User: The target is a DUF4488 domain-containing protein from Bacteroidota: MKNFIFISLLTLLTLSSQGQIQNNSALPKPIEGQFENPIYKLFPTENYWTFIKLDTRNGKMSQVHFTISEEGYEGELILNSDSLVLTSEEVNGRFTLYPTKNMYNFILLDQINGRTYQVQWNSEKEKRFVSRIY

The starting minibinder is: MSIEKQIEDYKVFKLFQEEFDKLKTPEEGKELYEKFKKKYPNNKEVLKQVYKDQMFFVFKKEVE

Backbone model:
């Protein structure tokens, strides 16, 4: 009788665990349900320690640098501080980034009007830019 | 720049970054840079840039 009850409880715990796993894998919904149109997105670069953070509303960007050592650099550096649209025209998800085969260059796309911009990240500030591609 | 040059620059960038991130001192970083300059004489510009990046990101050291 006690063993029967313990087996029942163990089965319930495994079913609960299996149910959670099955729900996640059987229906891997786009987690974007919570943030289907996020304001900010991170994009990896070819440098292991560098991401680009994009404000998807307006095209502002920073370089996000991280480290796993005491000696390494960690911080955000401005890549683009200028909005590419009027505040009244901001839409979550309006801008996105595409990598190129050049390690330092991305294409920024305005997904509403189709404009494209060359983006160059760099550890040196004077080599950073965002420039419209006509 | 030719497609071949771009492909070579990418390879040199990736190789240098992978070796650099194993290093423990900035002096080793400079030694690696000098070794790569000799081994890859046609990729000096990308090599200089990734050397500057890694010296700064890994060691907080600005180099010329």
């Amino acid at each position: 009788m006690k063993n029967f009850i313990f087996i029942s409880l163990l089965t319930l715990l495994t079913l609960s665990s299996q149910g959670q796993i099955q729900n996640n894998s059987a229906l891997p919904k786009p987690i974007e349900g919570q943030f289907e149109n996020p304001i900010y997105k991170l994009f990896p670069t070819e440098n292991y320690w560098t991401f680009i953070k994009l404000d998807t509303r307006n095209g502002k960007m920073s370089q996000v640098h991280f480290t796993i050592s005491e000696e390494g650099y960690e911080g955000e550096l401005i890549l683009n501080s200028d909005s590419l649209v009027l505040t009244s025209e901001e839409v979550n998800g309006r801008f996105t980034l595409y990598p190129t085969k050049n390690m330092y260059n991305f294409i920024l796309l305005d997904q509403i009007n189709g404009r494209t911009y060359q983006v160059q990240w760099n550890s040196e500030k004077e080599k950073r830019f965002v420039s419209r591609i006509y | 720049m030719s497609i071949e040059k771009q492909i070579e620059d990418y390879k040199v960038f990736k190789l240098f970054q992978e070796e650099f991130d194993k290093l423990k001192t900035p002096e080793e970083g400079k030694e690696l840079y000098e070794k790569f300059k000799k081994k890859y004489p046609n990729n000096k510009e990308v090599l200089k840039q990734v050397y500057k990046d890694q010296m700064f990101f890994v060691f907080k050291k600005e180099v010329e």

All structures and binding outcomes here are computed predictions, with nothing measured.

The first round changes binder tyrosine 10 to methionine. In helix 1, Tyr10 hydrogen-bonds to target Glu46 and rests against it and Met103. Is the variant predicted to bind more tightly than the parent sequence?

Advisor: No, far less tightly, and no reliable bound arrangement emerges. In this setting, methionine probably cannot replace the ring's packing and the hydroxyl's hydrogen bond.

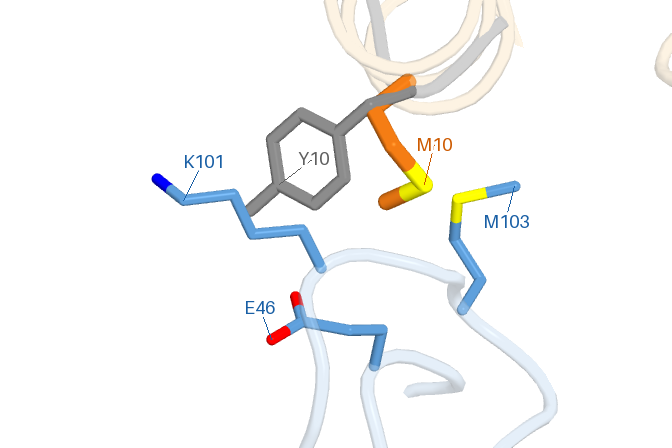
Tyrosine 10 to methionine, overlaid on the parent's pose, with the old side chain gray, the new orange, and target Glu46, Lys101 and Met103 blue. Throughout, dashed lines are the polar contacts of just the one model drawn; a bond that most other predictions lack is treated as absent in the text.

User: Next come tyrosine 10 to glutamine and phenylalanine 13 to tyrosine. Both old rings touch target Glu46 and Met103, and Phe13 also reaches Tyr104. What is predicted for complex formation?

Advisor: It is strongly disfavoured, with the binder's placement uncertain. Both changes add polarity, which may suit target Met103 poorly, but their effects cannot be separated.

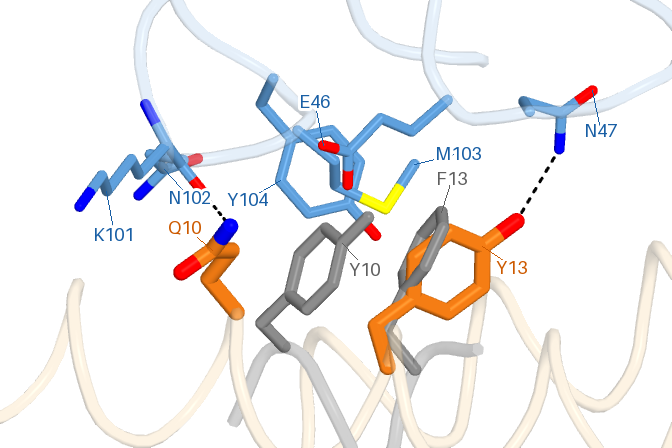
Tyrosine 10 to glutamine and phenylalanine 13 to tyrosine, near target Glu46, Met103 and Tyr104.

User: Imagine changing only isoleucine 7 to glutamate, at a helix 1 position without lasting target contact. How does affinity compare?

Advisor: Predicted affinity is higher, and this becomes the parent sequence. Glu7 has no consistent partner either, so the contacts do not explain the gain.

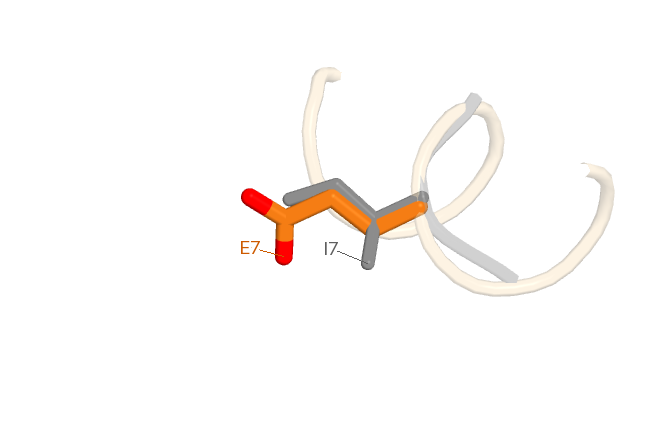
Isoleucine 7 to glutamate, with no target residue near enough to show.

User: In helix 3, Phe56 lies against target Tyr73. What is the predicted consequence of phenylalanine 56 to leucine?

Advisor: Decline, a large one, leaving no dependable model of the complex. Leucine is also hydrophobic, so target Tyr73 may need a broad, flat ring as its partner.

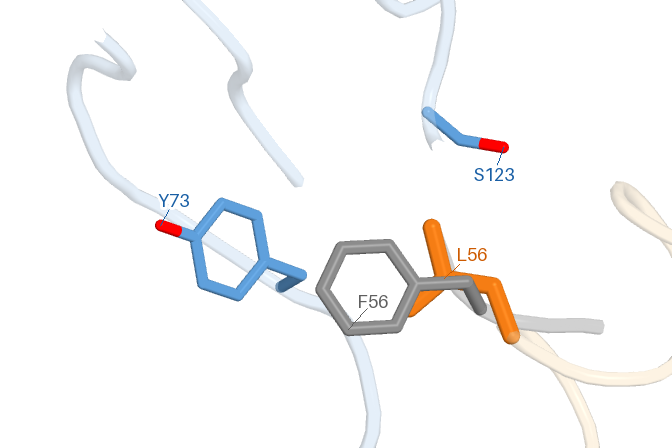
Phenylalanine 56 to leucine on the parent's pose, beside target Tyr73 and Ser123.

User: Is glutamine 54 to tyrosine with phenylalanine 59 to alanine likely to hurt? In helix 3, Gln54 hydrogen-bonds to target Asn47, while Phe59 grazes target Glu71.

Advisor: Yes, it is predicted to hurt badly, and the binding geometry is unresolved. A lost hydrogen bond, added bulk or weaker support for the helix could each contribute.

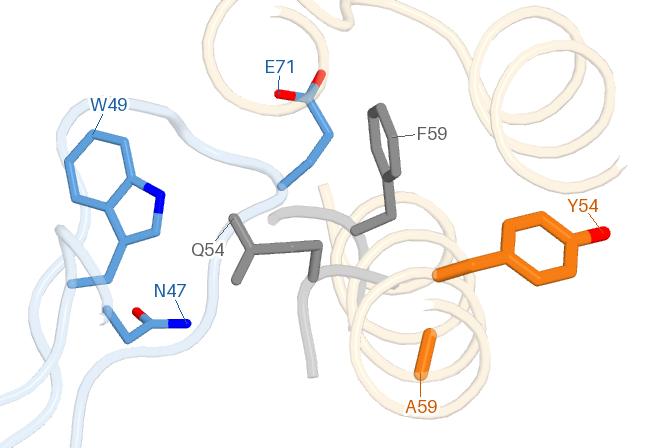
Glutamine 54 to tyrosine and phenylalanine 59 to alanine on the parent's pose, with target Asn47, Trp49 and Glu71.

User: Asp21, in helix 1, touches target Tyr48 and Trp49 and hydrogen-bonds to the latter. Does aspartate 21 to alanine tighten binding?

Advisor: No, predicted binding is weaker. Ala21 keeps only Tyr48. Binder Gln54 and Phe57 leave target Asn47, gaining Trp49 and Tyr73 respectively, and binder Val58 meets Trp49. These shifts apparently fail to repay the loss of aspartate's hydrogen bond.

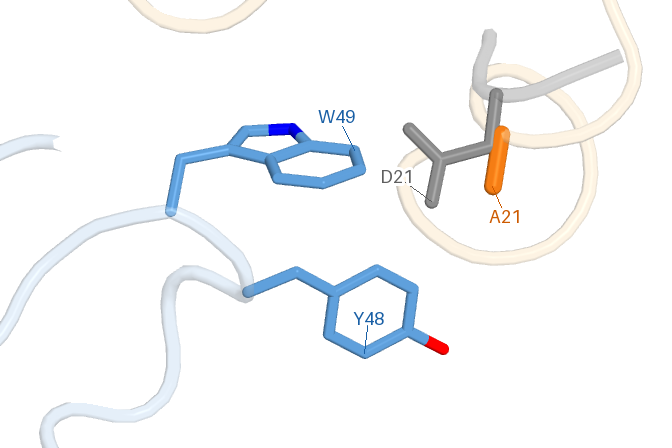
Aspartate 21 to alanine, beside target Tyr48 and Trp49.

User: Lys60, in a binder loop, lies along target Glu71, Gly72 and Tyr73. Predict how lysine 60 to serine affects complex formation.

Advisor: It is predicted to be heavily disfavoured, with no trustworthy placement. Serine is probably too short to cover that target loop, and it offers Glu71 no positive charge.

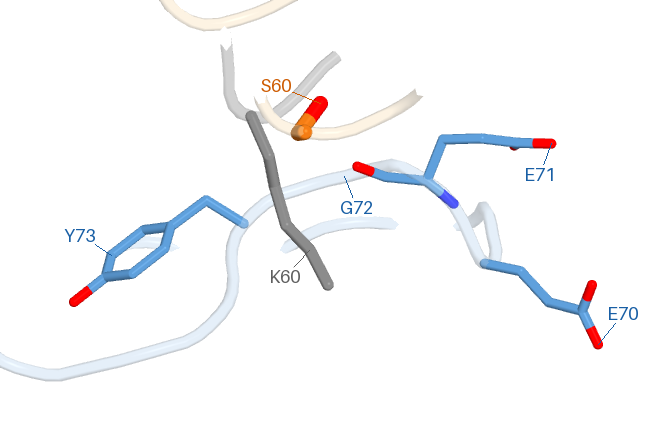
Lysine 60 to serine on the parent's pose, with target Glu71, Gly72 and Tyr73.

User: Suppose the only change is phenylalanine 59 to aspartate, where the ring just brushes target Glu71. How does affinity compare?

Advisor: It is computed to be much lower, without a clear bound position. Aspartate might repel Glu71, or the ring might support the binder's own fold.

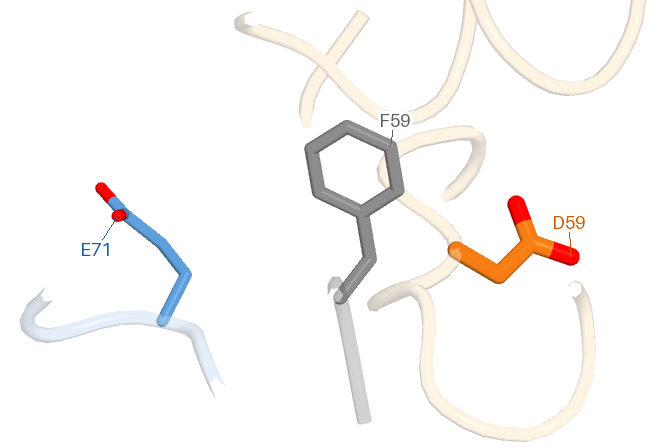
Phenylalanine 59 to aspartate on the parent's pose, near target Glu71.

User: What verdict describes tyrosine 10 to histidine, at the contact with target Glu46 and Met103?

Advisor: Decline, and the predicted drop is steep. No convincing complex emerges, suggesting that the smaller, more polar ring is insufficient with the rest of this parent sequence unchanged.

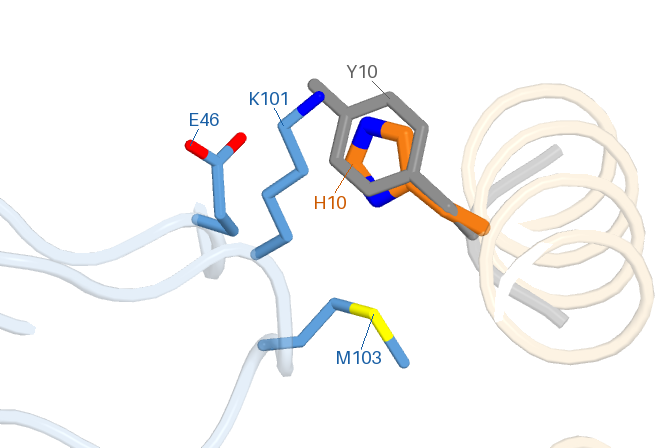
Tyrosine 10 to histidine on the parent's pose, with target Glu46, Lys101 and Met103.

User: Asp53, in helix 3, leans on target Tyr104 and hydrogen-bonds to it and Ser123. Is aspartate 53 to glutamate likely to hurt?

Advisor: Yes, severely, according to the prediction, which cannot place the binder reliably. The charge is unchanged, so the extra carbon probably pushes the carboxylate out of hydrogen-bonding position.

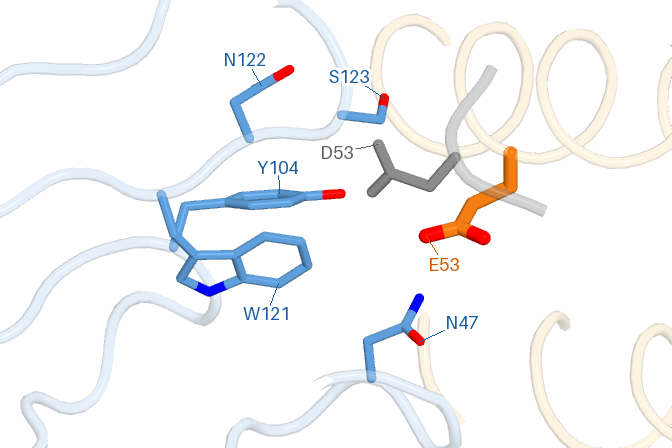
Aspartate 53 to glutamate on the parent's pose, near target Tyr104, Trp121 and Ser123.

User: In helix 3, Gln49 touches target Tyr104 and hydrogen-bonds to Asn122, Glu124 and Lys127. Binder Val58 skims target Trp49 and the loop around Glu71. Does glutamine 49 to tyrosine with valine 58 to tyrosine bind more tightly?

Advisor: No, it is expected to bind far less tightly, and its position is uncertain. Disrupted hydrogen bonds or crowding by either ring could be responsible.

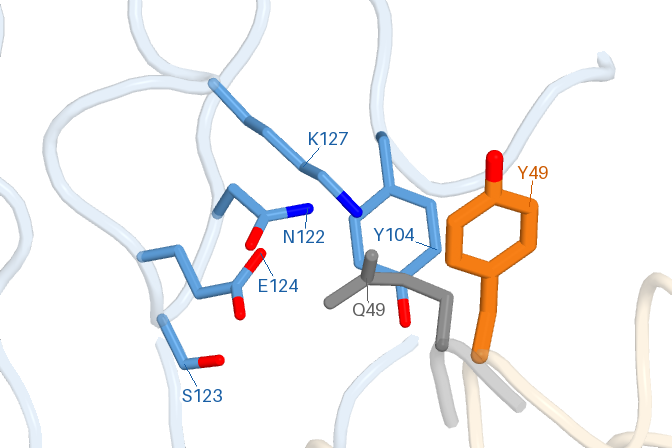
Glutamine 49 to tyrosine, among target Tyr104, Asn122, Glu124 and Lys127.

User: How does aspartate 21 to phenylalanine affect complex formation, given aspartate's contacts with target Tyr48 and Trp49?

Advisor: It is predicted to be strongly disfavoured. Phe21 touches both rings and target Ile68, and binder Phe57 gains packing with Tyr73. However, hydrogen bonds vanish from position 21 to target Trp49 and from binder Gln54 to target Asn47, which may outweigh the added packing.

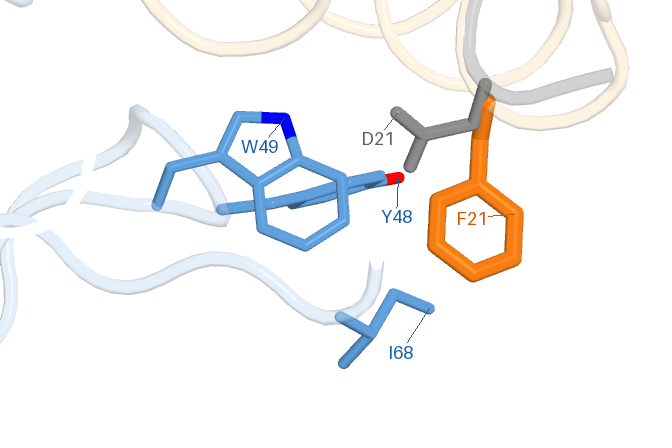
Aspartate 21 to phenylalanine, with target Tyr48, Trp49 and Ile68.

User: Imagine lysine 60 to arginine, where lysine runs along target Glu71 through Tyr73. How does affinity compare?

Advisor: Modelled affinity is far lower, with no settled arrangement. Since serine also fares badly and arginine keeps the charge, lysine's long, slender shape seems to matter.

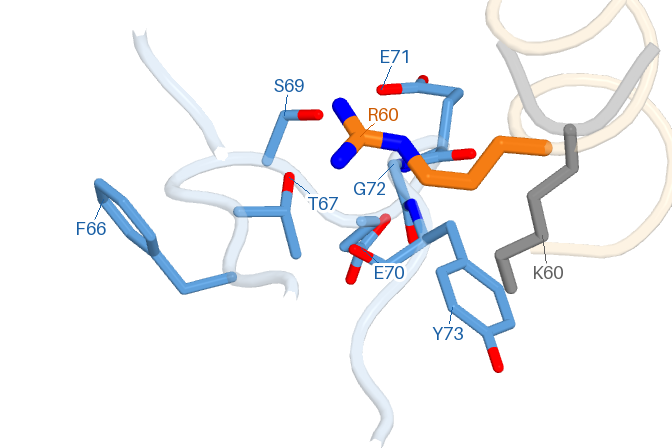
Lysine 60 to arginine on the parent's pose, near target Glu71, Gly72 and Tyr73.

User: Now pair tyrosine 10 to histidine with aspartate 21 to methionine. The old residues hydrogen-bond to target Glu46 and Trp49 respectively. The binding consequence?

Advisor: None, or nearly none, is predicted, so the parent sequence stays. His10 keeps tyrosine's contacts, while Met21 touches only target Tyr48. Binder Gln54 switches from target Asn47 to Trp49, and binder Phe57 and Val58 gain packing. As histidine alone fares badly, Met21 appears to compensate, perhaps through this rearrangement.

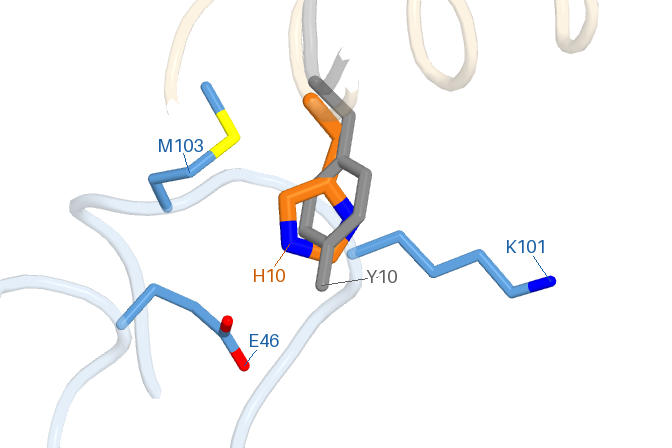
Tyrosine 10 to histidine, beside target Glu46, Lys101 and Met103.

User: Is tyrosine 10 to methionine with glutamine 54 to phenylalanine likely to hurt? The old residues hydrogen-bond to target Glu46 and Asn47 respectively.

Advisor: No, it is predicted to help, and both changes enter the parent sequence. Met10 nestles against target Glu46, Lys101 and Met103, and Phe54 against Trp49. Binder Glu7 gains a salt bridge to target Lys101, while binder Gln17 and Val46 reach Trp49 and Met103 respectively. Binder Asp21 loses its hydrogen bond, and Phe13 and Phe57 part from target Tyr104 and Asn47.

Aromatic packing on Trp49 may seat the binder in a way that suits methionine. Phe54 is never tried alone, though, and the earlier methionine variant also lacks Glu7, so the credit belongs to the combination.

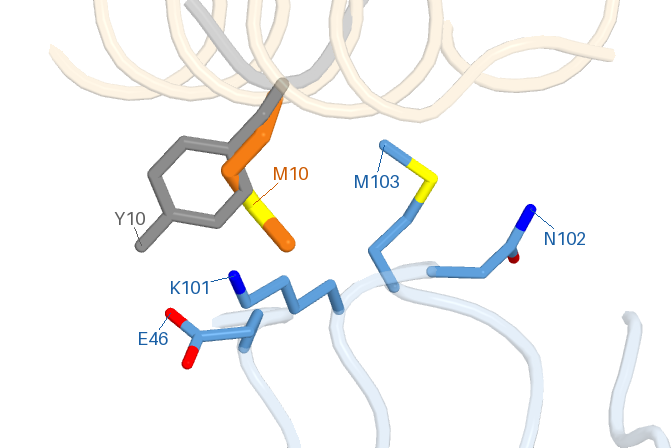
Tyrosine 10 to methionine, with target Glu46, Lys101, Asn102 and Met103.

User: In this parent sequence, Asp21 still touches target Tyr48 and Trp49. Does aspartate 21 to alanine tighten binding?

Advisor: No, predicted binding is about as tight, and the change is not kept. Ala21 touches both rings, and binder Glu18 gains a hydrogen bond to Tyr48. Alanine probably costs less now because aspartate's hydrogen bond is already gone.

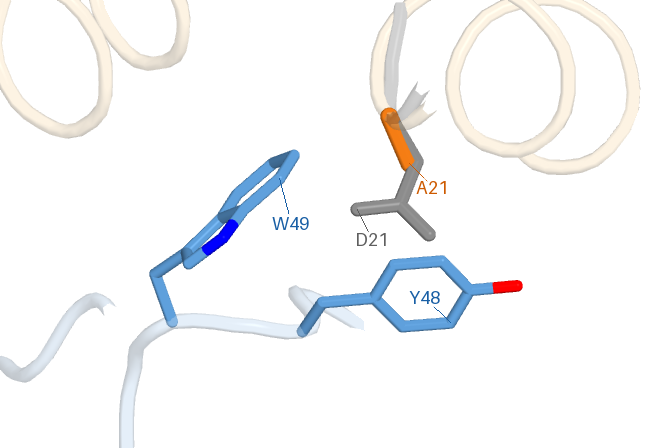
Aspartate 21 to alanine, next to target Tyr48 and Trp49.

User: Val50, in helix 3, presses against target Tyr104. Predict the effect of valine 50 to serine on complex formation.

Advisor: It is predicted to be favoured, giving a new parent sequence. Ser50 hardly reaches Tyr104, but binder Phe57 gains contact with target Asn47 and Trp49. The smaller side chain may let the helix settle more snugly.

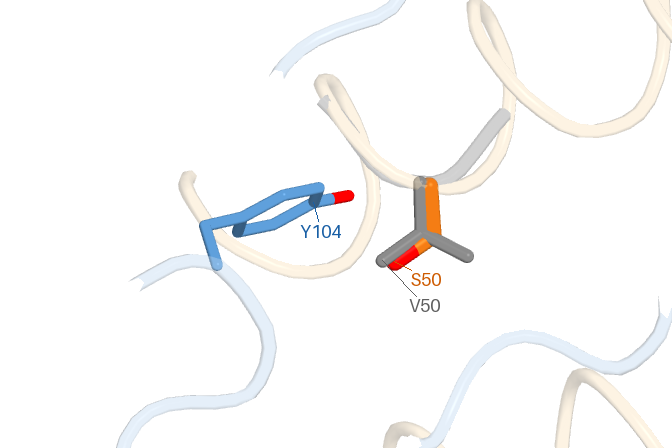
Valine 50 to serine, beside target Tyr104.

User: Gln17, in helix 1, hydrogen-bonds to the target backbone at Glu46 and Tyr48 and touches Asn47 through Trp49. How does affinity compare after glutamine 17 to methionine?

Advisor: Predicted affinity is comparable, and Gln17 stays. Met17 lies along all four residues, so its packing may offset the missing hydrogen bonds.

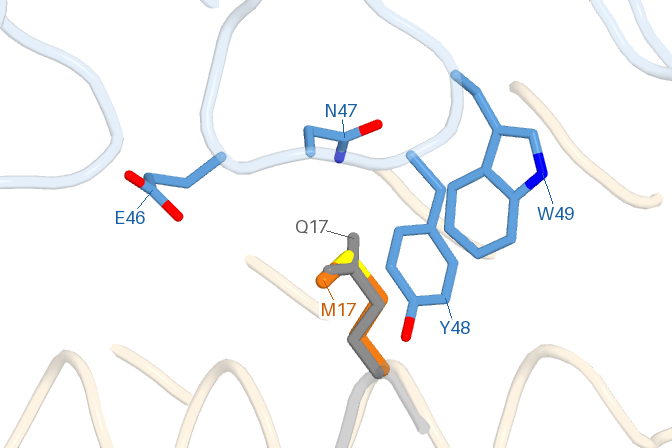
Glutamine 17 to methionine, with target Glu46, Asn47, Tyr48 and Trp49.

User: Met10 touches target Glu46, Lys101 and Met103, and Asp21 touches target Tyr48 and Trp49. What follows from methionine 10 to glutamate with aspartate 21 to alanine?

Advisor: Decline is the prediction. Glu10 loses methionine's packing and puts negative charge near target Glu46, while Ala21 keeps both contacts. Alanine is neutral in the preceding parent sequence, making glutamate the likelier cause, though this round does not isolate it.

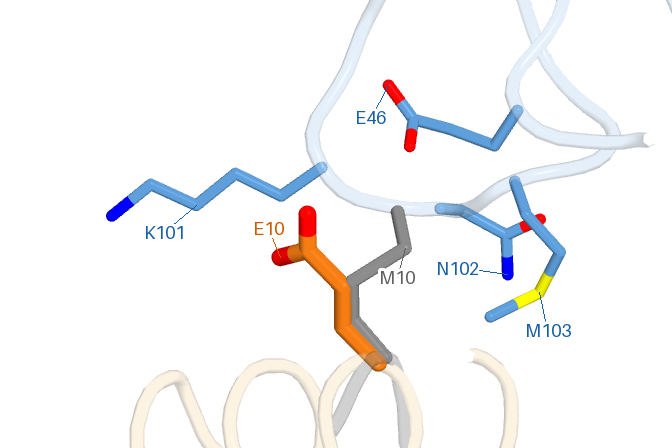
Methionine 10 to glutamate, near target Glu46, Lys101 and Met103.

User: Which design comes out best, and what does this target want?

Advisor: The best carries isoleucine 7 to glutamate, tyrosine 10 to methionine, valine 50 to serine and glutamine 54 to phenylalanine. It is predicted to bind far better than the start, with a confidently modelled interface: MSIEKQEEDMKVFKLFQEEFDKLKTPEEGKELYEKFKKKYPNNKEVLKQSYKDFMFFVFKKEVE

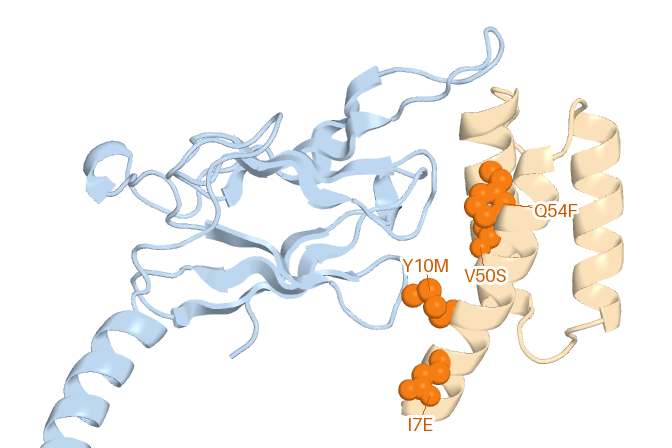
The final complex, with the target pale blue, the binder pale orange and side chains differing from the start as orange spheres.

On helix 1, the predictions favour Met10 and Phe13 packing around target Glu46 and Met103, flanked by salt bridges from Glu7 to target Lys101 and Lys14 to target Glu46. Position 17 accepts glutamine or methionine, and position 21 tolerates alanine once its hydrogen bond is absent.

On helix 3 and the following loop, they favour aromatic rings: Phe54 on target Trp49, Phe56 on Tyr73, and Phe57 among Asn47, Trp49, His65 and Trp121. They also favour a small serine at 50, hydrogen bonds from Gln49 and Asp53 to the target loop around Ser123, and Lys60 along target Glu71 through Tyr73.

They argue against acidic residues at binder positions 10 and 59, phenylalanine at 21, and even conservative replacements at 53, 56 and 60. Context matters too: Met10 is disfavoured alone but belongs to the best design alongside Glu7 and Phe54.